Side-chain swaps in a minibinder against a VTC domain-containing protein

The target was a VTC domain-containing protein from Gammaproteobacteria, or possibly one domain of it: MIQDYRFEIKIPIPLNRLEYMLSWLRLSPMGFRQHHPAQHVNSVYFDSYQMACFAENLSGISNRNKMRIRWYHDITNAGKAQLEFKLRRSGKGCKVIYPLQLNFDDPNISWSEHIKHCQSQLTLQALSEWDSQTYPILLGRYKRQYLISFCGRIRATLDSDMEVYDQRYWSKPNTTRSHKMGDYVLLELKCQDQHERLLSDLVSRCPLNPSRHSKYVNGVRHMIYV

The starting design was an 89-residue minibinder: GALSEAVRLGAELVVRTLAEMASPARPPGSAAAIEVDEDEEDVERLAAEVERALRERGVEDAGVEVEISIERLPDGNFRLTVRIEKRPQ

Structure prediction before any mutation:
């Protein structure tokens, strides 16, 4: 089904296949190269206490919202963060983003205090979207590398050094005890619609298969079952 | 093509959110963004629609200026950022 893959393709790469896949990206006719400095991405995923969003994702419900706070660089960074609502309906999703100030520098500040501080920065509309998903579940952290094809028409990201910090039973943010998810790297390929055939041709030659991937769902599974 | 249902819902959320913040009694400087995996032409059209929707809700009557910018991110997504700032007087 070429139409379903022409917008965004996710390919988990086992570590024992990583060097092969990196060579495939560099040496293919597309000639992928880095085009932006790599950065660390930190995300706290929120859910209901019963983890309804996790359950909906496992069941394959197509209409769902995900809530996270994202920031970059140091895990305790005092500064700018973003509240992100990831909206998904039949087909493509989008993210609605509100700027926030978030600071985990003081280890004595509770999750309850952090959430109140974040909420004080938001409109009533944004608060209503968050209301059903106020329980912090996990903090995911990874290094993101940014690649672009030689022709400029296909963009890729590689997410590596993935780790998850369980928040479920922590009254204060856990930024110190992690589970490493170092058994794979996530490749994501994207292009604009007019280049869909080029992306489809590239993926047809890829030695690994695309699959669904949710960092939240995989992170929770890793914390619970590993 | 046509904008997805999720993008239309996201745009409406941003418009409602920023219209709430457009008040003479509130400090301006509110911002929100929509990040989409759409073609550039469609994103430019969306930006015009969002700007129009904010103006139709009377945002300019609150003494603020609406600024919309579009940025292509390194991962290939577009970010449409909407800011409301107090007009200089």
């Amino acid at each position: 089904m070429i139409q379903d893959y022409r917008f965004e393709i996710k390919i988990p790469i086992p570590l024992n296949r990583l060097e092969y896949m990196l060579s495939w990206l560099r040496l293919s006719p597309m000639g992928f190269r880095q085009h932006h400095p790599a950065q660390h991405v930190n995300s706290v995923y929120f859910d209901s206490y019963q983890m309804a969003c996790f359950a909906e994702n496992l069941s394959g419900i197509s209409n769902r919202n995900k809530m996270r706070i994202r920031w970059y660089h140091d895990i305790t960074n005092a500064g700018k963060a973003q509240l992100e609502f990831k909206l998904r309906r039949s087909g493509k999703g989008c993210k609605v983003i509100y700027p926030l100030q978030l600071n985990f520098d003081d280890p004595n500040i509770s999750w309850s205090e952090h959430i109140k501080h974040c909420q004080s920065q938001l409109t009533l509309q944004a608060l209503s979207e968050w209301d059903s998903q106020t329980y912090p579940i996990l903090l995911g952290r990874y290094k993101r590398q940014y690649l672009i094809s030689f022709c400029g028409r296909i963009r890729a990201t590689l997410d590596s050094d993935m780790e998850v910090y369980d928040q479920r039973y922590w009254s204060k943010p856990n930024t110190t005890r992690s589970h490493k998810m170092g058994d794979y790297v996530l490749l994501e390929l994207k292009c604009q619609d007019q280049h869909e055939r080029l992306l489809s041709d590239l993926v047809s030659r890829c030695p690994l298969n695309p699959s669904r991937h949710s960092k939240y769902v995989n992170g929770v599974r890793h914390m619970i079952y590993v | 093509g046509a904008l997805s249902e999720a993008v239309r819902l996201g745009a409406e959320l941003v418009v409602r959110t920023l219209a709430e913040m457009a008040s003479p009694a509130r400090p301006p400087g509110s911002a929100a963004a929509i990040e989409v995996d759409e073609d550039e032409e469609d994103v430019e059209r969306l930006a015009a629609e969002v700007e129009r929707a904010l103006r139709e809700r009377g945002v300019e009557d609150a003494g603020v200026e609406v600024e919309i910018s579009i940025e292509r991110l390194p991962d290939g997504n577009f970010r449409l950022t909407v800011r409301i700032e107090k007009r200089p007087q």

Every structure and every verdict on binding below came from computation, not measurement.

The site centred on target strands carrying F85, L87, R89 and the run from K92 to Y98. The binder's first helix lay across these and reached target T123, L124, Q125 and E129. Its first strand paired with the target's, with backbone hydrogen bonds from binder A33 and E35 to target I97 and K95. Binder loops met target H35, H36, R155, K190 and D193. Each variant was made from, and compared with, the best design so far, called the working design.

1. For V7W+A33M, the prediction was that binding went down. In the helix, binder V7 had rested against target C94; tryptophan kept that contact and added a hydrogen bond to the backbone of target G93. In the strand, M33 preserved the backbone pairing with target I97 and also packed against that residue. These added contacts did not explain the loss, and neither swap could be blamed alone. Both were dropped.

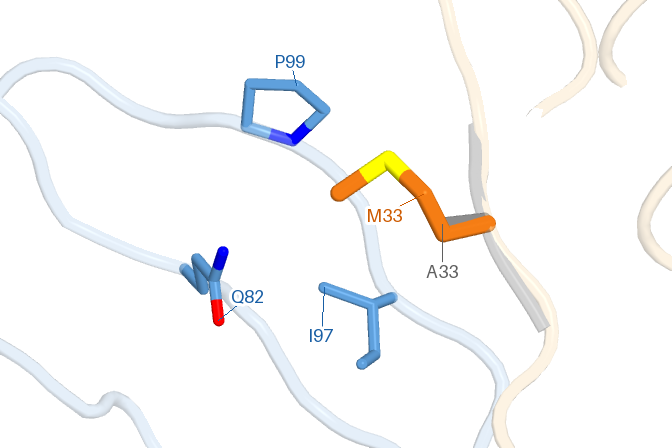
The A33M swap near target Q82, I97 and P99, with the old side chain in gray, the new one in orange and target residues in blue. These views use one predicted model apiece and draw its polar contacts as dashes; the discussion ignores those that don't recur across predictions.

2. Relative to the working design, A33R was predicted to strongly disfavor complex formation. Alanine had made a backbone hydrogen bond to target I97, but with arginine the binder could not be placed reliably, so there were no new contacts to read. A long, charged side chain may have been hard to accommodate where the two strands paired. Alanine stayed.

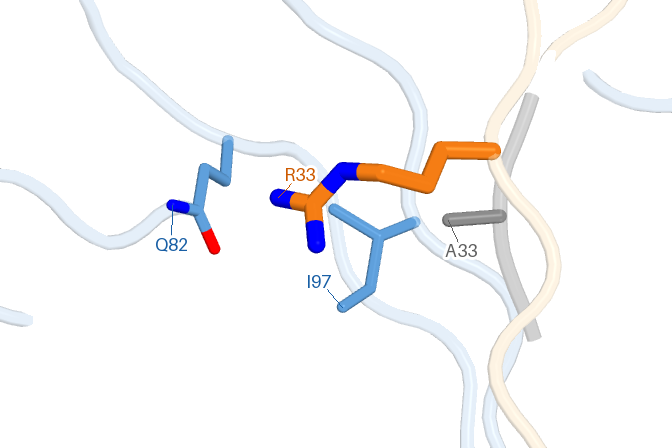
The A33R swap beside target Q82 and I97.

3. V7D+D39Y made predicted binding much weaker. Binder D7 only grazed target G93 and C94, where valine had packed against C94. In the loop, binder D39 had hydrogen-bonded to the backbone of target D193; tyrosine lay against target Q192 and D193 and bonded to Q194 instead. Elsewhere, binder A6 lost target L87, and binder R72 and L73 lost contacts with target R155. Either a charge at a formerly nonpolar contact or a bulkier loop could have been responsible, and the pair was discarded.

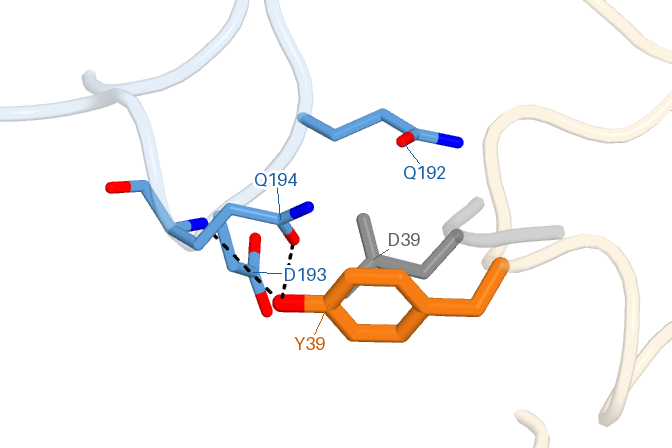
The D39Y swap with target Q192, D193 and Q194.

4. The computed call for L9W+E20W was that binding fell sharply. Both positions lay in the helix. Binder L9 had leaned on target R89, whereas W9 met L87. Binder E20 had touched target T123 and L124 and hydrogen-bonded to the backbone of Q125, while W20 kept only L124. Tryptophan cannot accept a hydrogen bond as a carboxylate does, which plausibly contributed, although the swaps were not tested apart. Neither was kept.

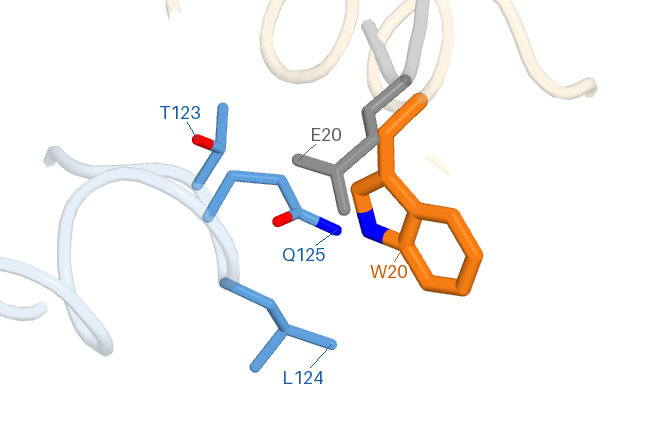
The E20W swap near target T123, L124 and Q125.

5. Compared with the working design, A32V seemed in the prediction to favor complex formation. This strand position packed against target Y98 both before and after. Valine offers an aromatic ring more nonpolar surface than alanine does, and its branched side chain suits a strand, so either property may have helped. The gain came even though binder V7 slipped away from target C94 and binder T17 lost its hydrogen bond to target Y98. A32V entered the working design.

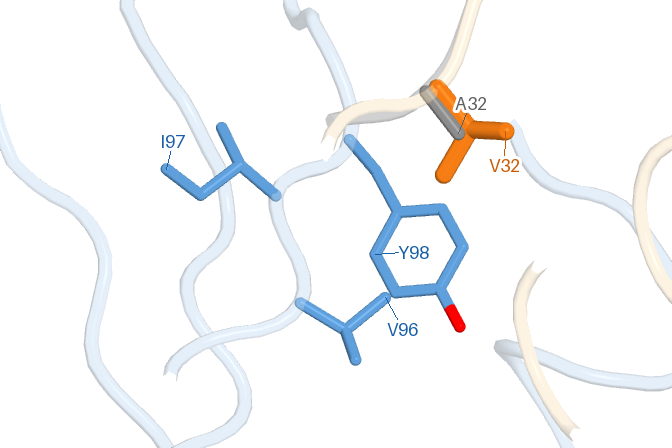
The A32V swap alongside target V96, I97 and Y98.

6. V7I+E38I made modelled binding far weaker. In the working design, binder V7 only brushed target G93 and C94, and binder loop residue E38 had no consistent partner. The variant gave no trustworthy arrangement of the complex, so contacts could not account for the loss. Positions with little direct contact were evidently not always free to change. The working design kept A32V alone.

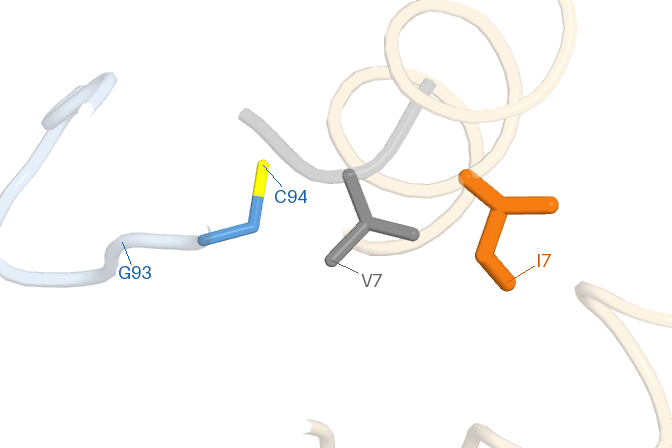
The V7I swap, laid onto the earlier design's pose, near target G93 and C94.

7. For L13K, predicted binding came out about flat. Binder L13 had sat among target F85, V96, Q125 and E129, a patch that is partly nonpolar and partly polar. Lysine instead touched target L87 and formed a salt bridge with E129. Binder T17 regained its bond to target Y98, while binder V14 and R16 lost their packing against target V96 and Q125. The new polar contacts may have roughly repaid the lost packing. The swap was not carried forward.

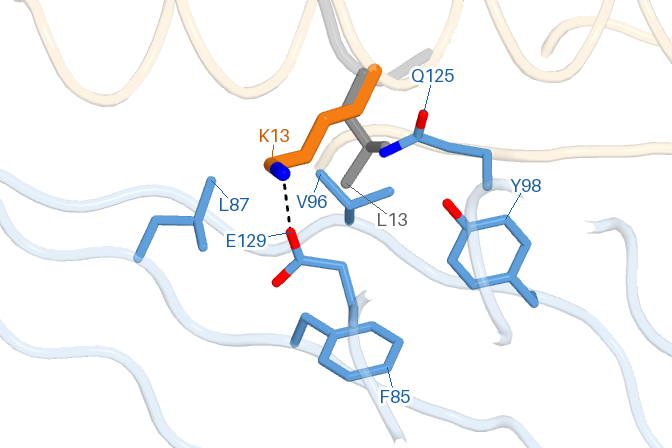
The L13K swap among target F85, L87, V96, Y98, Q125 and E129.

8. Against the working design, R26L+D37V was computed to disfavor the complex. Both binder loop residues had made only glancing contacts. Afterwards, L26 packed against target T123 and V37 against target F7, but in the helix binder A6 lost target L87 and binder L13 lost target F85. One reading was that nonpolar contacts in the loops came at the expense of the helix's fit. Both swaps were set aside.

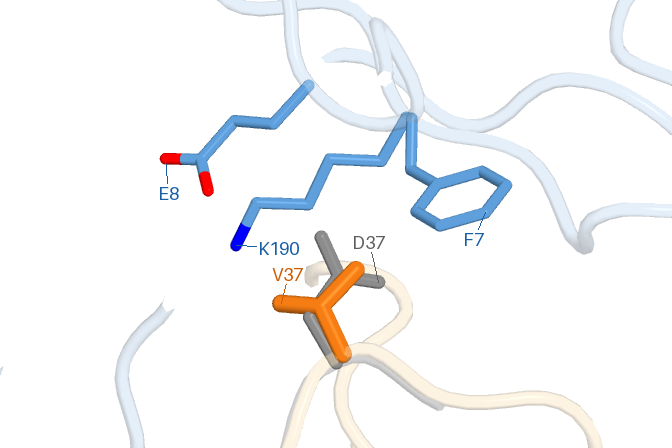
The D37V swap near target F7, E8 and K190.

9. I34Q made predicted binding much weaker. Binder I34, in the first strand, had packed against target C94. Glutamine touched target I2 instead, and the binder shifted on the target. Binder A6 and L13 lost target L87 and F85, and binder D39 lost its bond to the backbone of target D193. Such scattered losses from a single swap suggested that the nonpolar, branched isoleucine helped seat the whole binder. It was retained.

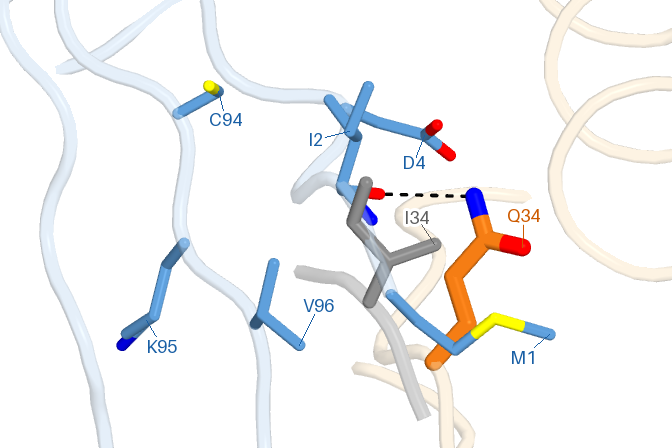
The I34Q swap with target I2, C94, K95 and V96.

10. The call for L13H+A33F was a drop in predicted binding. Binder H13 kept leucine's contacts with target F85, Q125 and E129 and hydrogen-bonded to the last two, but gave up V96. Binder F33 kept the backbone bond to target I97 and added packing against I97 and P99. Meanwhile, binder V36 replaced I34 against target C94. Bulk at position 33 may have disturbed the strand, though the histidine's share could not be separated. Neither swap was adopted.

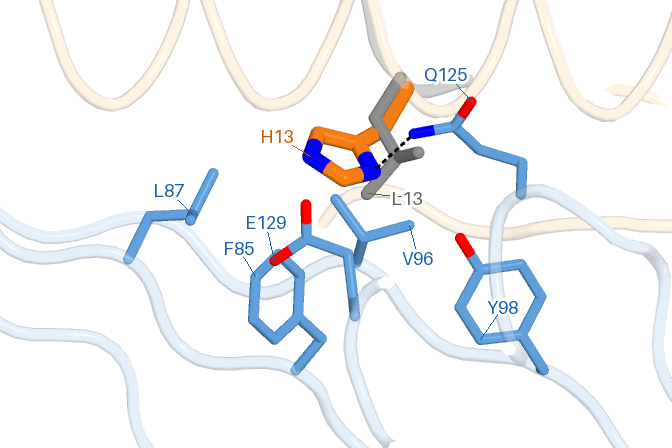
The L13H swap among target F85, V96, Q125 and E129.

11. Relative to the working design, V7L+G76Q was expected to heavily disfavor complex formation. Binder L7 reached target C94, which valine had only skimmed, and position 76 in the binder's third strand scarcely met target R155 as either glycine or glutamine. Binder A6 lost target L87, and binder D39 lost its bond to the backbone of target D193. Leucine may have nudged the helix, or glycine may have allowed a backbone shape that glutamine resists. The pair was dropped.

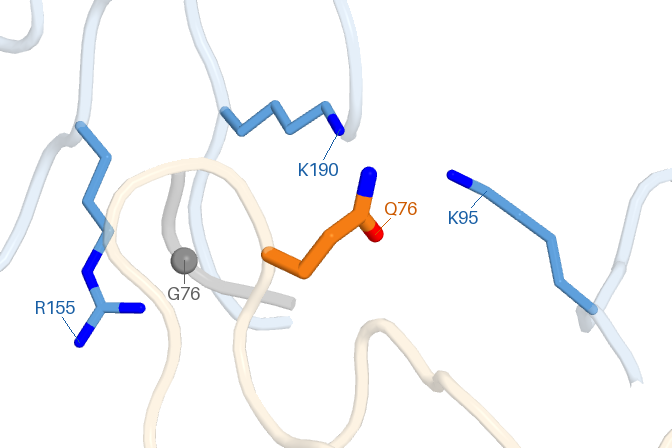
The G76Q swap near target K95, R155 and K190.

12. D39Y on its own made computed binding weaker. Like aspartate, tyrosine packed against target Q192 and D193, and it removed the close approach of two negative charges. However, the hydrogen bond to the backbone of target D193 disappeared, as did the one from the backbone of binder L73 to target R155. Those bonds apparently mattered more than the repulsion, which also fitted variant 3, where both were lost. D39 stayed.

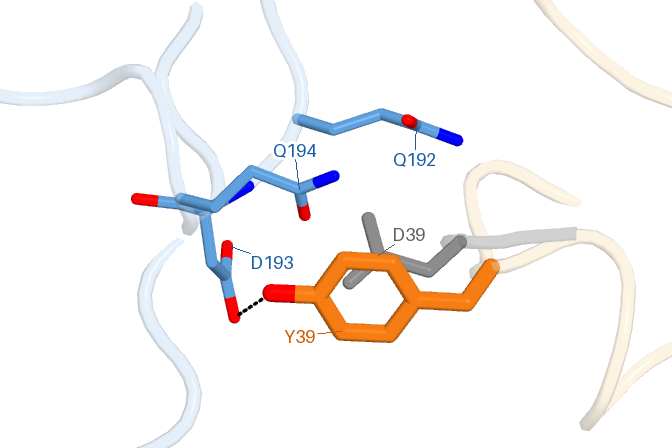
The D39Y swap beside target Q192, D193 and Q194.

13. For A33W, the prediction put binding far down. Tryptophan kept alanine's backbone bond to target I97 and added packing against target Q82, I97 and P99. Yet neighbouring binder I34 lost target C94, as it had in variant 10. Methionine, arginine, phenylalanine and tryptophan at position 33 had all appeared in poorer variants, suggesting that the paired strand sat best with a small side chain there. Alanine remained.

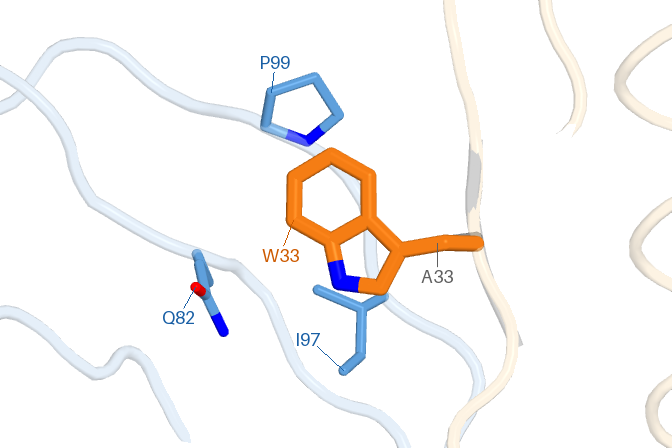
The A33W swap with target Q82, I97 and P99.

14. Set against the working design, L9E+L13I was predicted to favor complex formation. Binder L9 had simply packed against target R89; glutamate formed a salt bridge with that arginine and also touched target L87. Binder I13 kept leucine's partners, target F85, V96, Q125 and E129, although binder V14 and R16 lost their packing against target V96 and Q125. The charge pair was an appealing explanation, but isoleucine's different shape could also have mattered, and neither swap was tested alone. Both joined the working design.

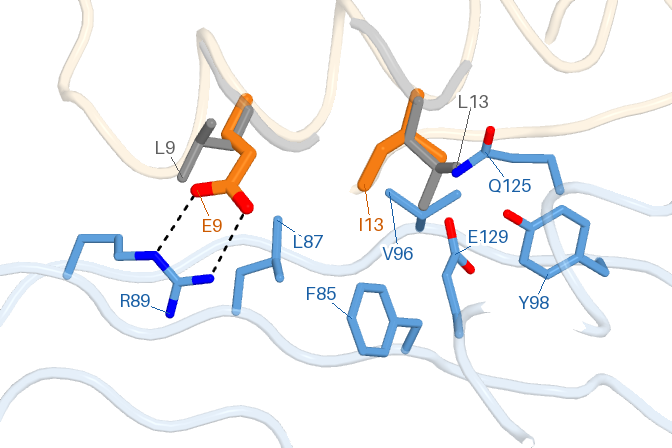
The L9E+L13I swaps among target F85, L87, R89, V96, Q125 and E129.

15. S4D+R26V made little difference to predicted binding. Binder S4, just before the helix, had touched target K92; aspartate met target G91 and hydrogen-bonded to the backbone of G93, while binder D37 picked up target K92. Binder loop position 26 had no lasting target contact as arginine or valine. The contacts seemed to have been rearranged without net benefit, and neither swap was kept.

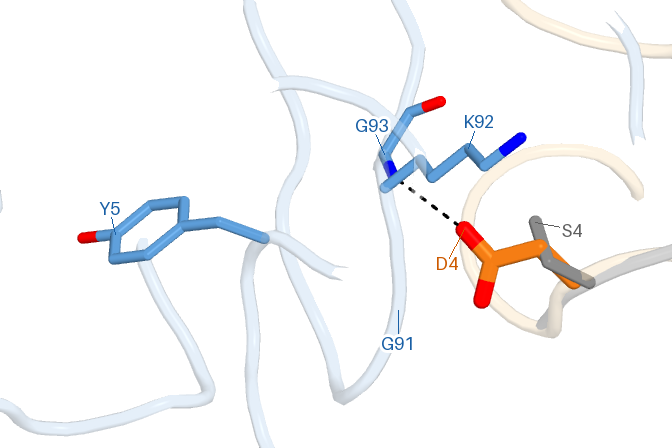
The S4D swap near target Y5, G91, K92 and G93.

The best design overall carried L9E+L13I+A32V. Its interface was modelled with confidence, and its predicted binding was far better than that of the start.

Final sequence: GALSEAVREGAEIVVRTLAEMASPARPPGSAVAIEVDEDEEDVERLAAEVERALRERGVEDAGVEVEISIERLPDGNFRLTVRIEKRPQ

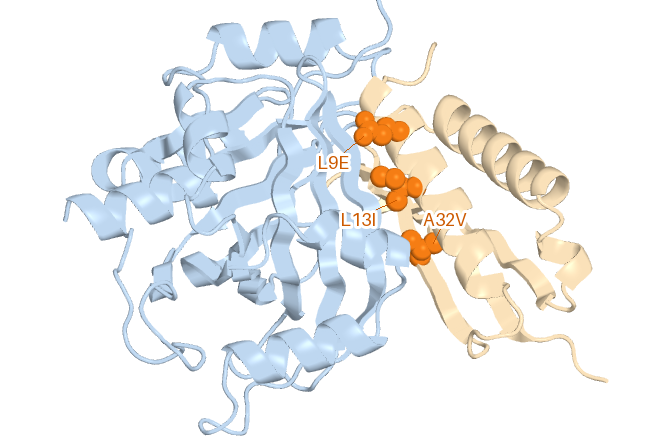
The whole final complex, with the target in pale blue, the binder in pale orange and the side chains that differ from the start as orange spheres.

For this target, the predictions favored a well-seated helix beside a paired strand. On the binder's helix, they favored the combination of an acidic residue at 9, facing target R89, and isoleucine at 13, against target F85 and V96; lysine at 13 did about as well as leucine. The best design also kept small A6 against target L87, and E20 bonded to the target backbone at L124 and Q125. On the binder's strand, the predictions favored valine at 32 against target Y98, alanine at 33 opposite target I97, and nonpolar isoleucine at 34 against target C94, with the unchanged E35 paired to target K95. In the following loop, they preferred aspartate to tyrosine at 39, despite the nearby charge of target D193.

The predictions argued against large side chains at binder position 33 and polar glutamine at 34. Every variant that replaced binder V7 also fared worse, as did the one with tryptophans at 9 and 20, though these swaps were only tried in pairs. Added bulk often created new contacts while lowering predicted binding, so each new contact had to be weighed against what the helix, strand and loops lost elsewhere.